# A minibinder interface with Klebsiella Tli4

The target was a T6SS immunity protein of the Tli4 family from Klebsiella quasipneumoniae.

Target sequence: MKESLLGEYEMTVKYLNKYGIEINFSMGNGPYRETPLLKKDHRVMEGSYGTTLYKGSRKVNGFDAVEWLVRENRISEGIPMTSYTFTLIINEDRVGGVTPLEVNMIYTSQEKSSDELLSESELVAAWQHITETLEYHKSW

Starting binder sequence: MSTITLDLAFALGNRRLNVRFLARSLDISEAEAAAMLDSGAEAPPGSGRLQVTFRRRPDDDAPADLWILRVKLPE

Nothing was measured in the laboratory, and every structure and effect on binding is a model's prediction.

## The binder's fourth strand and tail

The first candidate carried E75->S, with the starting design as the reference. In that design the binder's terminal E75 made a backbone hydrogen bond to the target's K18. The modelled interaction stayed about as strong, and the mutation was not kept. Serine only brushed the target's Y15, N17, K18 and Y19, and a salt bridge between binder R55 and target E10 disappeared, suggesting that neither link contributed much.

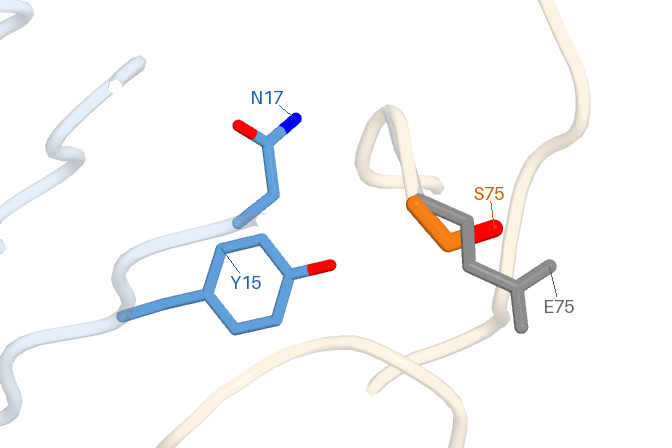
E75->S near target Y15 and N17, with the old side chain gray, the new one orange and target residues blue. Each close-up shows one of several predicted models, with close polar atoms joined by dashes; only those that persist from model to model count as bonds in the text.

Next came L69->M, at a leucine that rested against the target's F25 and L134. Predicted strength was essentially unchanged, so leucine stayed. Methionine reached the same partners, probably because a flexible hydrophobic chain of similar size can fill much the same space.

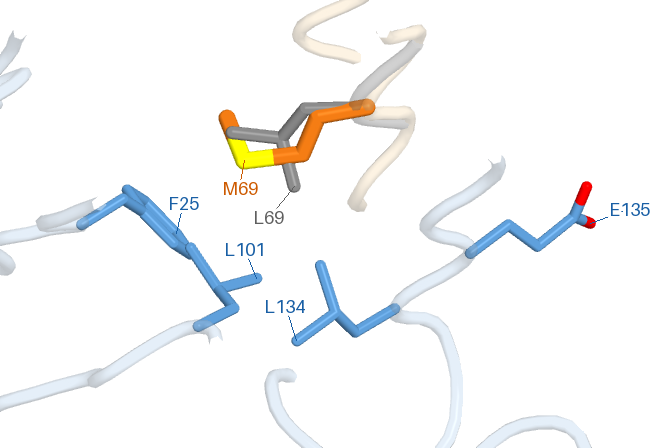
L69->M among target F25, L101, L134 and E135.

W67->V replaced a tryptophan that spread across the target's M27, V98, T99, Y136, H137 and K138. The modelled interaction got stronger, and this candidate became the reference. Valine retained only target Y136, and binder D65 lost its salt bridge to target K138, while binder L12 reached target T99 and binder R56 reached target E8. Valine's branched side chain suits a strand, and its smaller size may have let the binder settle more comfortably. A residue that touches a lot does not necessarily fit well.

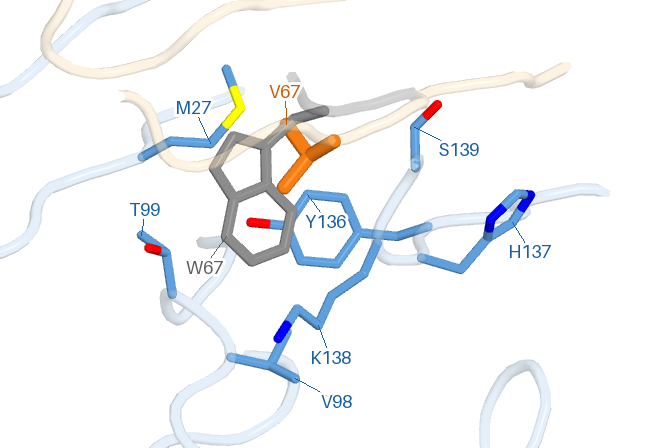
W67->V beside target M27, V98, T99 and Y136 through S139.

The binder's R70 lay against the target's E135 and paired with its backbone. With R70->W, the modelled interaction became much weaker, and arginine was retained. The binder could no longer be placed reliably, so no new contacts could be read. Plausibly, a flexible, positive side chain suits the neighboring glutamate better than a bulky ring system does.

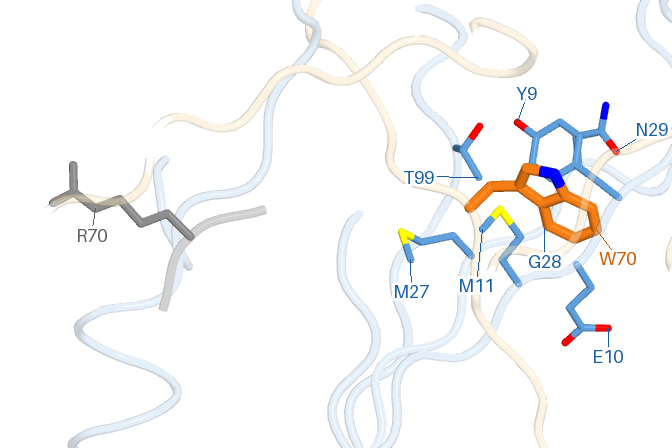
The R70->W variant laid onto the earlier design's pose, with target Y9, E10, M11, M27, G28, N29 and T99 drawn.

## The binder's first strand and the rest of the sheet

L8->D put a carboxylate where a first-strand leucine had touched the target's V13. Predicted binding weakened sharply, and the candidate was dropped. No dependable arrangement of the complex emerged. A likely cause is the cost of taking a charge out of water and setting it against valine, which offers no polar partner.

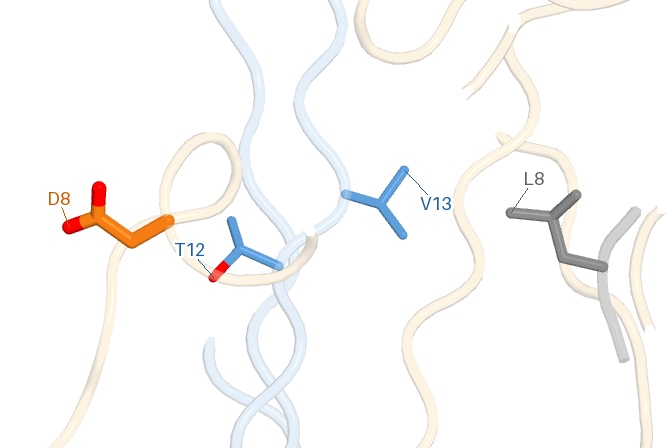
The L8->D variant laid onto the earlier design's pose, near target T12 and V13.

On the same strand, I4->Y changed a residue that leaned on the target's Y15. This made little difference to the modelled interaction, and the reference stood. Tyrosine kept the contact, while binder L6 gained one with target F25 and binder E75 bonded to the backbone of target K18. The site apparently had room for a ring but gained little from it.

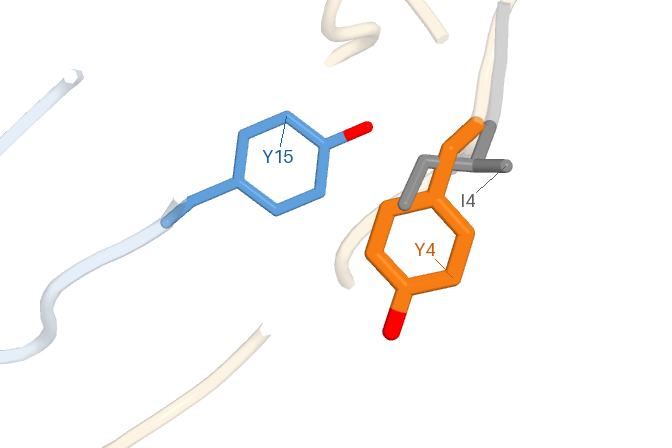
I4->Y next to target Y15.

V67->R + L73->W altered both ends of the fourth strand. The valine had touched the target's Y136, and the leucine had nestled among the target's Y15, I23, F25 and I130. The pair gave a far weaker modelled interaction and was discarded. With the binder's placement uncertain, the cause stayed open: tryptophan may have overfilled a leucine-sized pocket, or arginine may have brought charge into a largely nonpolar site.

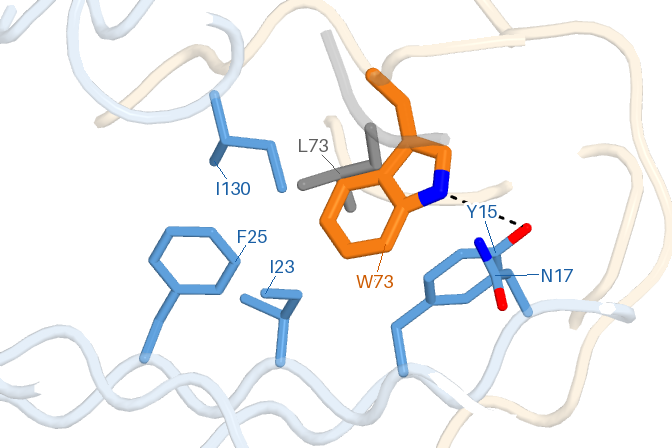
L73->W among target Y15, N17, I23, F25 and I130.

Another candidate, Q51->I + L69->K, changed a glutamine paired with the backbone of the target's K14 and the leucine resting on the target's F25. The modelled interaction weakened greatly, and neither mutation was kept. Isoleucine preserved the backbone bond. Lysine left target F25, instead touching target H137 and bonding to the backbone of target E135, while binder L66 and I68 lost their backbone bonds. A charge at this hydrophobic position probably disturbed the strand pairing, although its effect was not isolated.

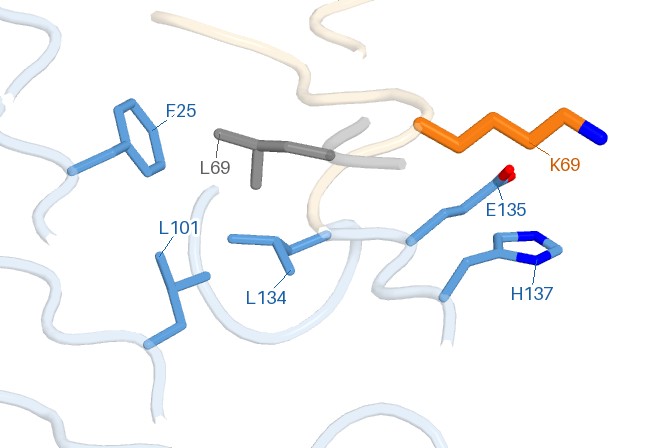
L69->K with target F25, L101, L134, E135 and H137.

I68->T shortened a side chain that lay against the target's H137 and S139, at a position also bonded to the H137 backbone. Computed strength held roughly level, leaving the reference in place. Threonine kept the hydrogen bond and gave up the packing, which suggests that isoleucine's side chain added little here.

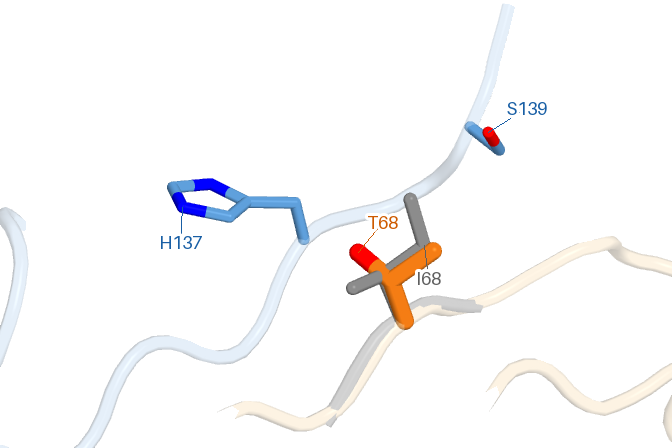
I68->T beside target H137 and S139.

Back on the first strand, F10->D replaced a ring that covered the target's M11, V13 and M27. A much weaker modelled interaction followed, so phenylalanine stayed. Aspartate made no lasting contact with the target. Being short and charged, it presumably could neither cover this greasy patch nor sit comfortably beside it.

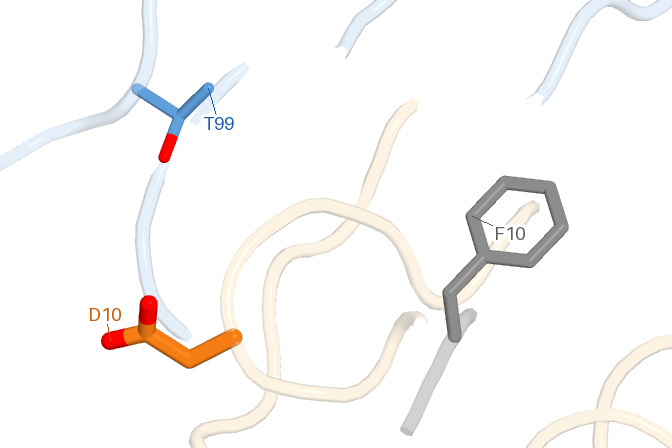
F10->D with the old binder laid onto the new pose and target T99 drawn.

## The strands that pair with the target

In L50->D + L69->F, the first leucine had only grazed the target's V13, K14 and Y15, while the second had pressed on the target's F25. The modelled interaction was far weaker, and the pair was set aside. Aspartate remained a marginal contact. Phenylalanine extended to target L101 and Y136 as well as F25, and binder L66 lost its backbone bond to target S139. The ring may have crowded the strand, the charge may have suited its nonpolar surroundings poorly, or both.

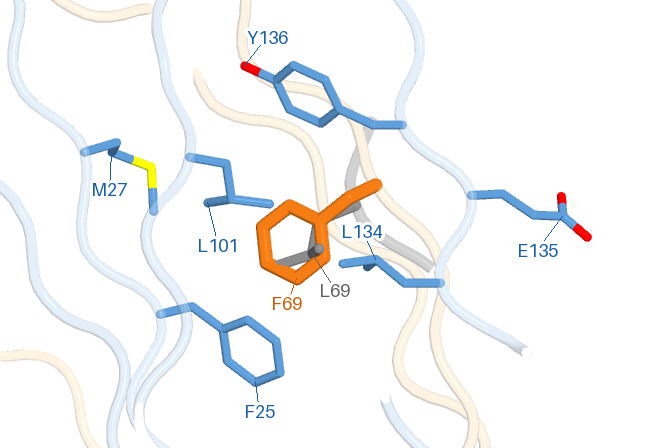
L69->F among target F25, M27, L101, L134, E135 and Y136.

G48->V + R55->Y fell within the third strand. Glycine had skimmed the target's Y15, L16 and N17, and arginine had lain against the target's E10 and bonded to its backbone. The modelled interaction got weaker, and the reference was retained. Tyrosine now paired with target E8 and touched target Y9, while binder R49 switched its backbone partner from target L16 to K14. The strand thus appeared to have slipped by two residues into a less favorable alignment, though either mutation could have caused this.

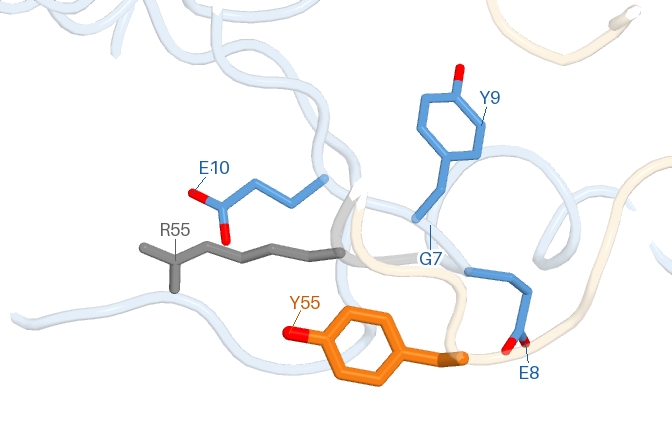
R55->Y with the old binder laid onto the new pose, near target G7, E8, Y9 and E10.

L6->E + R70->S changed a first-strand leucine lightly touching the target's V13 and F25, along with the arginine paired with the target's E135. Predicted strength fell steeply, and both were rejected. The model found no trustworthy placement for the binder. Glutamate beside a hydrophobic surface could explain that, as could losing the positive charge beside target E135, which would also fit the result of R70->W.

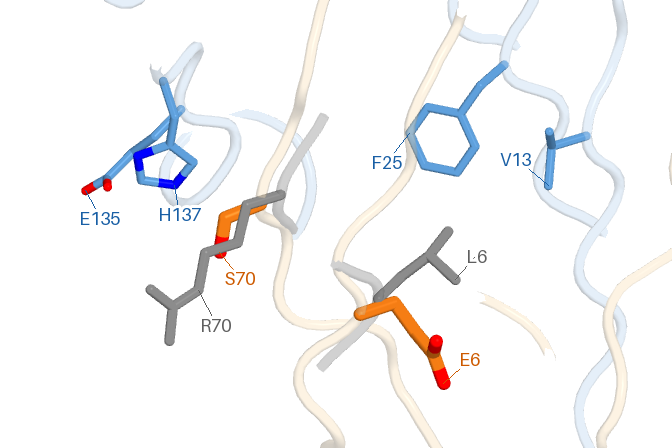
L6->E + R70->S with target V13, F25, E135 and H137.

F21->I + I68->R combined a helix position that had no consistent target contact with the isoleucine lying on the target's H137 and S139. Together they strengthened the modelled interaction, and both entered the reference. Binder I21 stayed clear of the target, and binder R68 kept the packing and backbone bond with target H137. On the third strand, binder R49, R55 and R56 gained contacts with target L16, T12 and E10, respectively. The sheet may have seated better, but neither mutation can be credited alone.

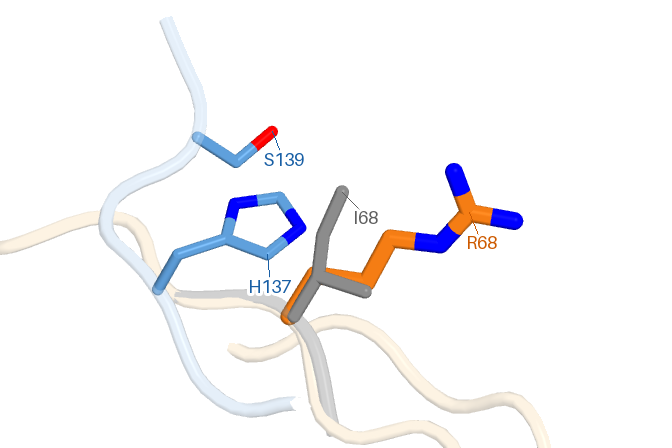
I68->R beside target H137 and S139.

## Around the target's aromatic residues

L12->F enlarged a first-strand residue that sat among the target's Y9, M11, M27 and T99. It left the modelled interaction much weaker and was not carried forward. The ring held on to only target M11 and M27, and binder R56 lost its salt bridge to target E8. Shape seems to have mattered as well as hydrophobicity, with a flat, rigid ring fitting less well than leucine.

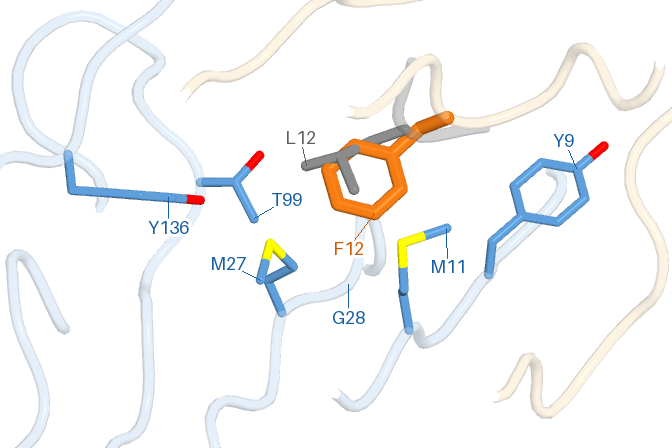
L12->F among target Y9, M11, M27, G28, T99 and Y136.

In the adjoining loop, G13->M added a side chain where glycine had just reached the target's Y9. The computed interaction lost a great deal of strength, so glycine remained. Methionine did settle against target Y9, but binder R56 lost both its salt bridge to target E8 and its backbone bond to target E10. The extra bulk may have pried away the end of the third strand, or the loop may need a backbone shape that glycine adopts most easily.

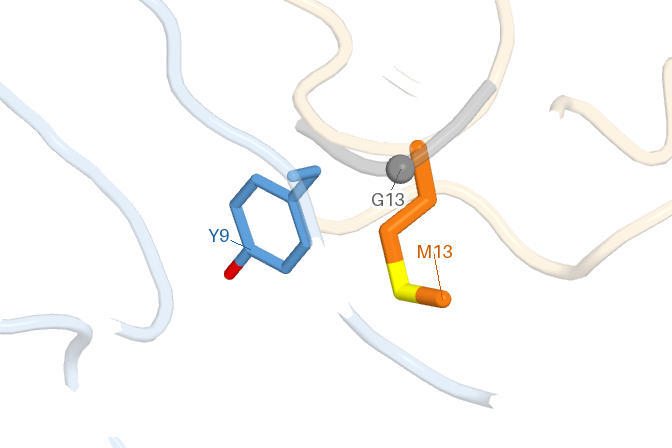
G13->M next to target Y9.

L69->Y was tried alone, replacing the leucine that touched the target's F25 and L134. The modelled interaction became far weaker, and the reference did not change. Tyrosine contacted target F25, L101 and Y136, as phenylalanine had, while binder F10 lost touch with target M27. Since methionine was tolerated and the candidates carrying lysine or a ring were not, this site probably prefers a medium-sized, nonaromatic hydrophobic residue.

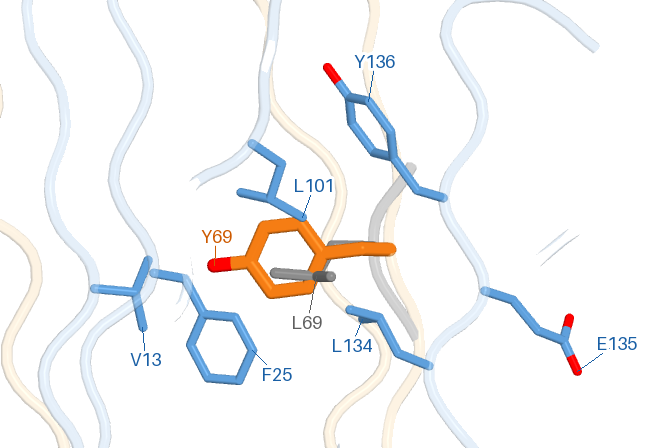
L69->Y among target V13, F25, L101, L134, E135 and Y136.

P45->V changed a second-strand proline that had no regular contact with the target. The modelled interaction grew stronger, making this candidate the reference. Valine rested against target Y15 and hydrogen-bonded to it through its own backbone. Binder G48 also bonded to that tyrosine and binder L50 packed against it, while binder P74 gave up its bond to it. Proline lacks a backbone amide hydrogen and constrains the chain, so replacing it may have let this segment close around the tyrosine.

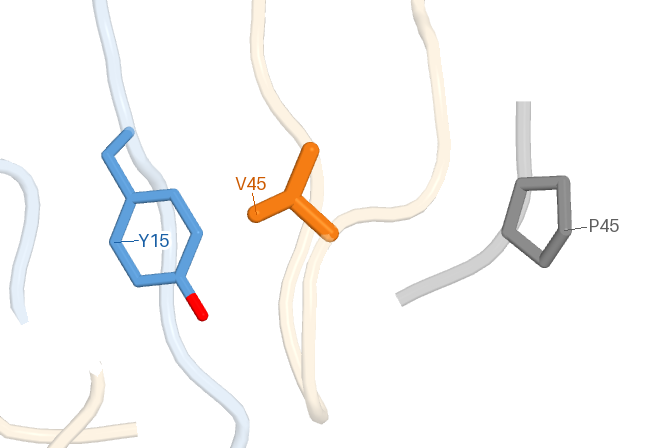
P45->V with the old binder laid onto the new pose, beside target Y15.

## The interface as a whole

The best design carried F21->I + P45->V + W67->V + I68->R, and its modelled interaction was far stronger than that of the starting design.

Its sequence: MSTITLDLAFALGNRRLNVRILARSLDISEAEAAAMLDSGAEAPVGSGRLQVTFRRRPDDDAPADLVRLRVKLPE

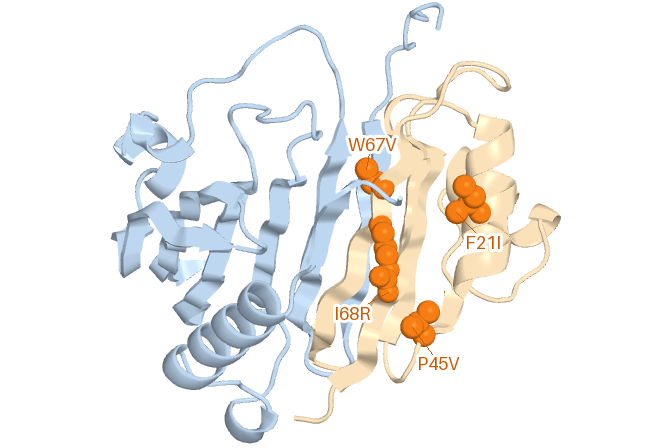
The whole final complex, with the target pale blue, the binder pale orange and side chains that differ from the start as orange spheres.

The predictions favor a binder that pairs backbone to backbone with two stretches of the target: binder residues 49 to 56 along target E10 to L16, and binder residues 66 to 70 along target E135 to S139. Between them, the target's M11, V13, F25 and M27 call for hydrophobic partners of fitting size. On the binder, that means leucine at 8 and 12, phenylalanine at 10, and leucine or methionine at 69. Binder V71 and L73 continue this surface toward target I130, though neither was varied alone.

The model also prefers valine over tryptophan at binder position 67, valine over proline at 45, glycine at 13, and arginine at 70 beside target E135. Binder R68 was favored only in combination with I21, and binder positions 4 and 75 each tolerated the mutation tried.

The predictions argue against charges on the hydrophobic face, rings at binder positions 12, 69 and 70, bulk at 13, and changes that shift the strand pairing. Extra contacts at a mutated residue did not raise predicted strength when the pairing nearby was disturbed.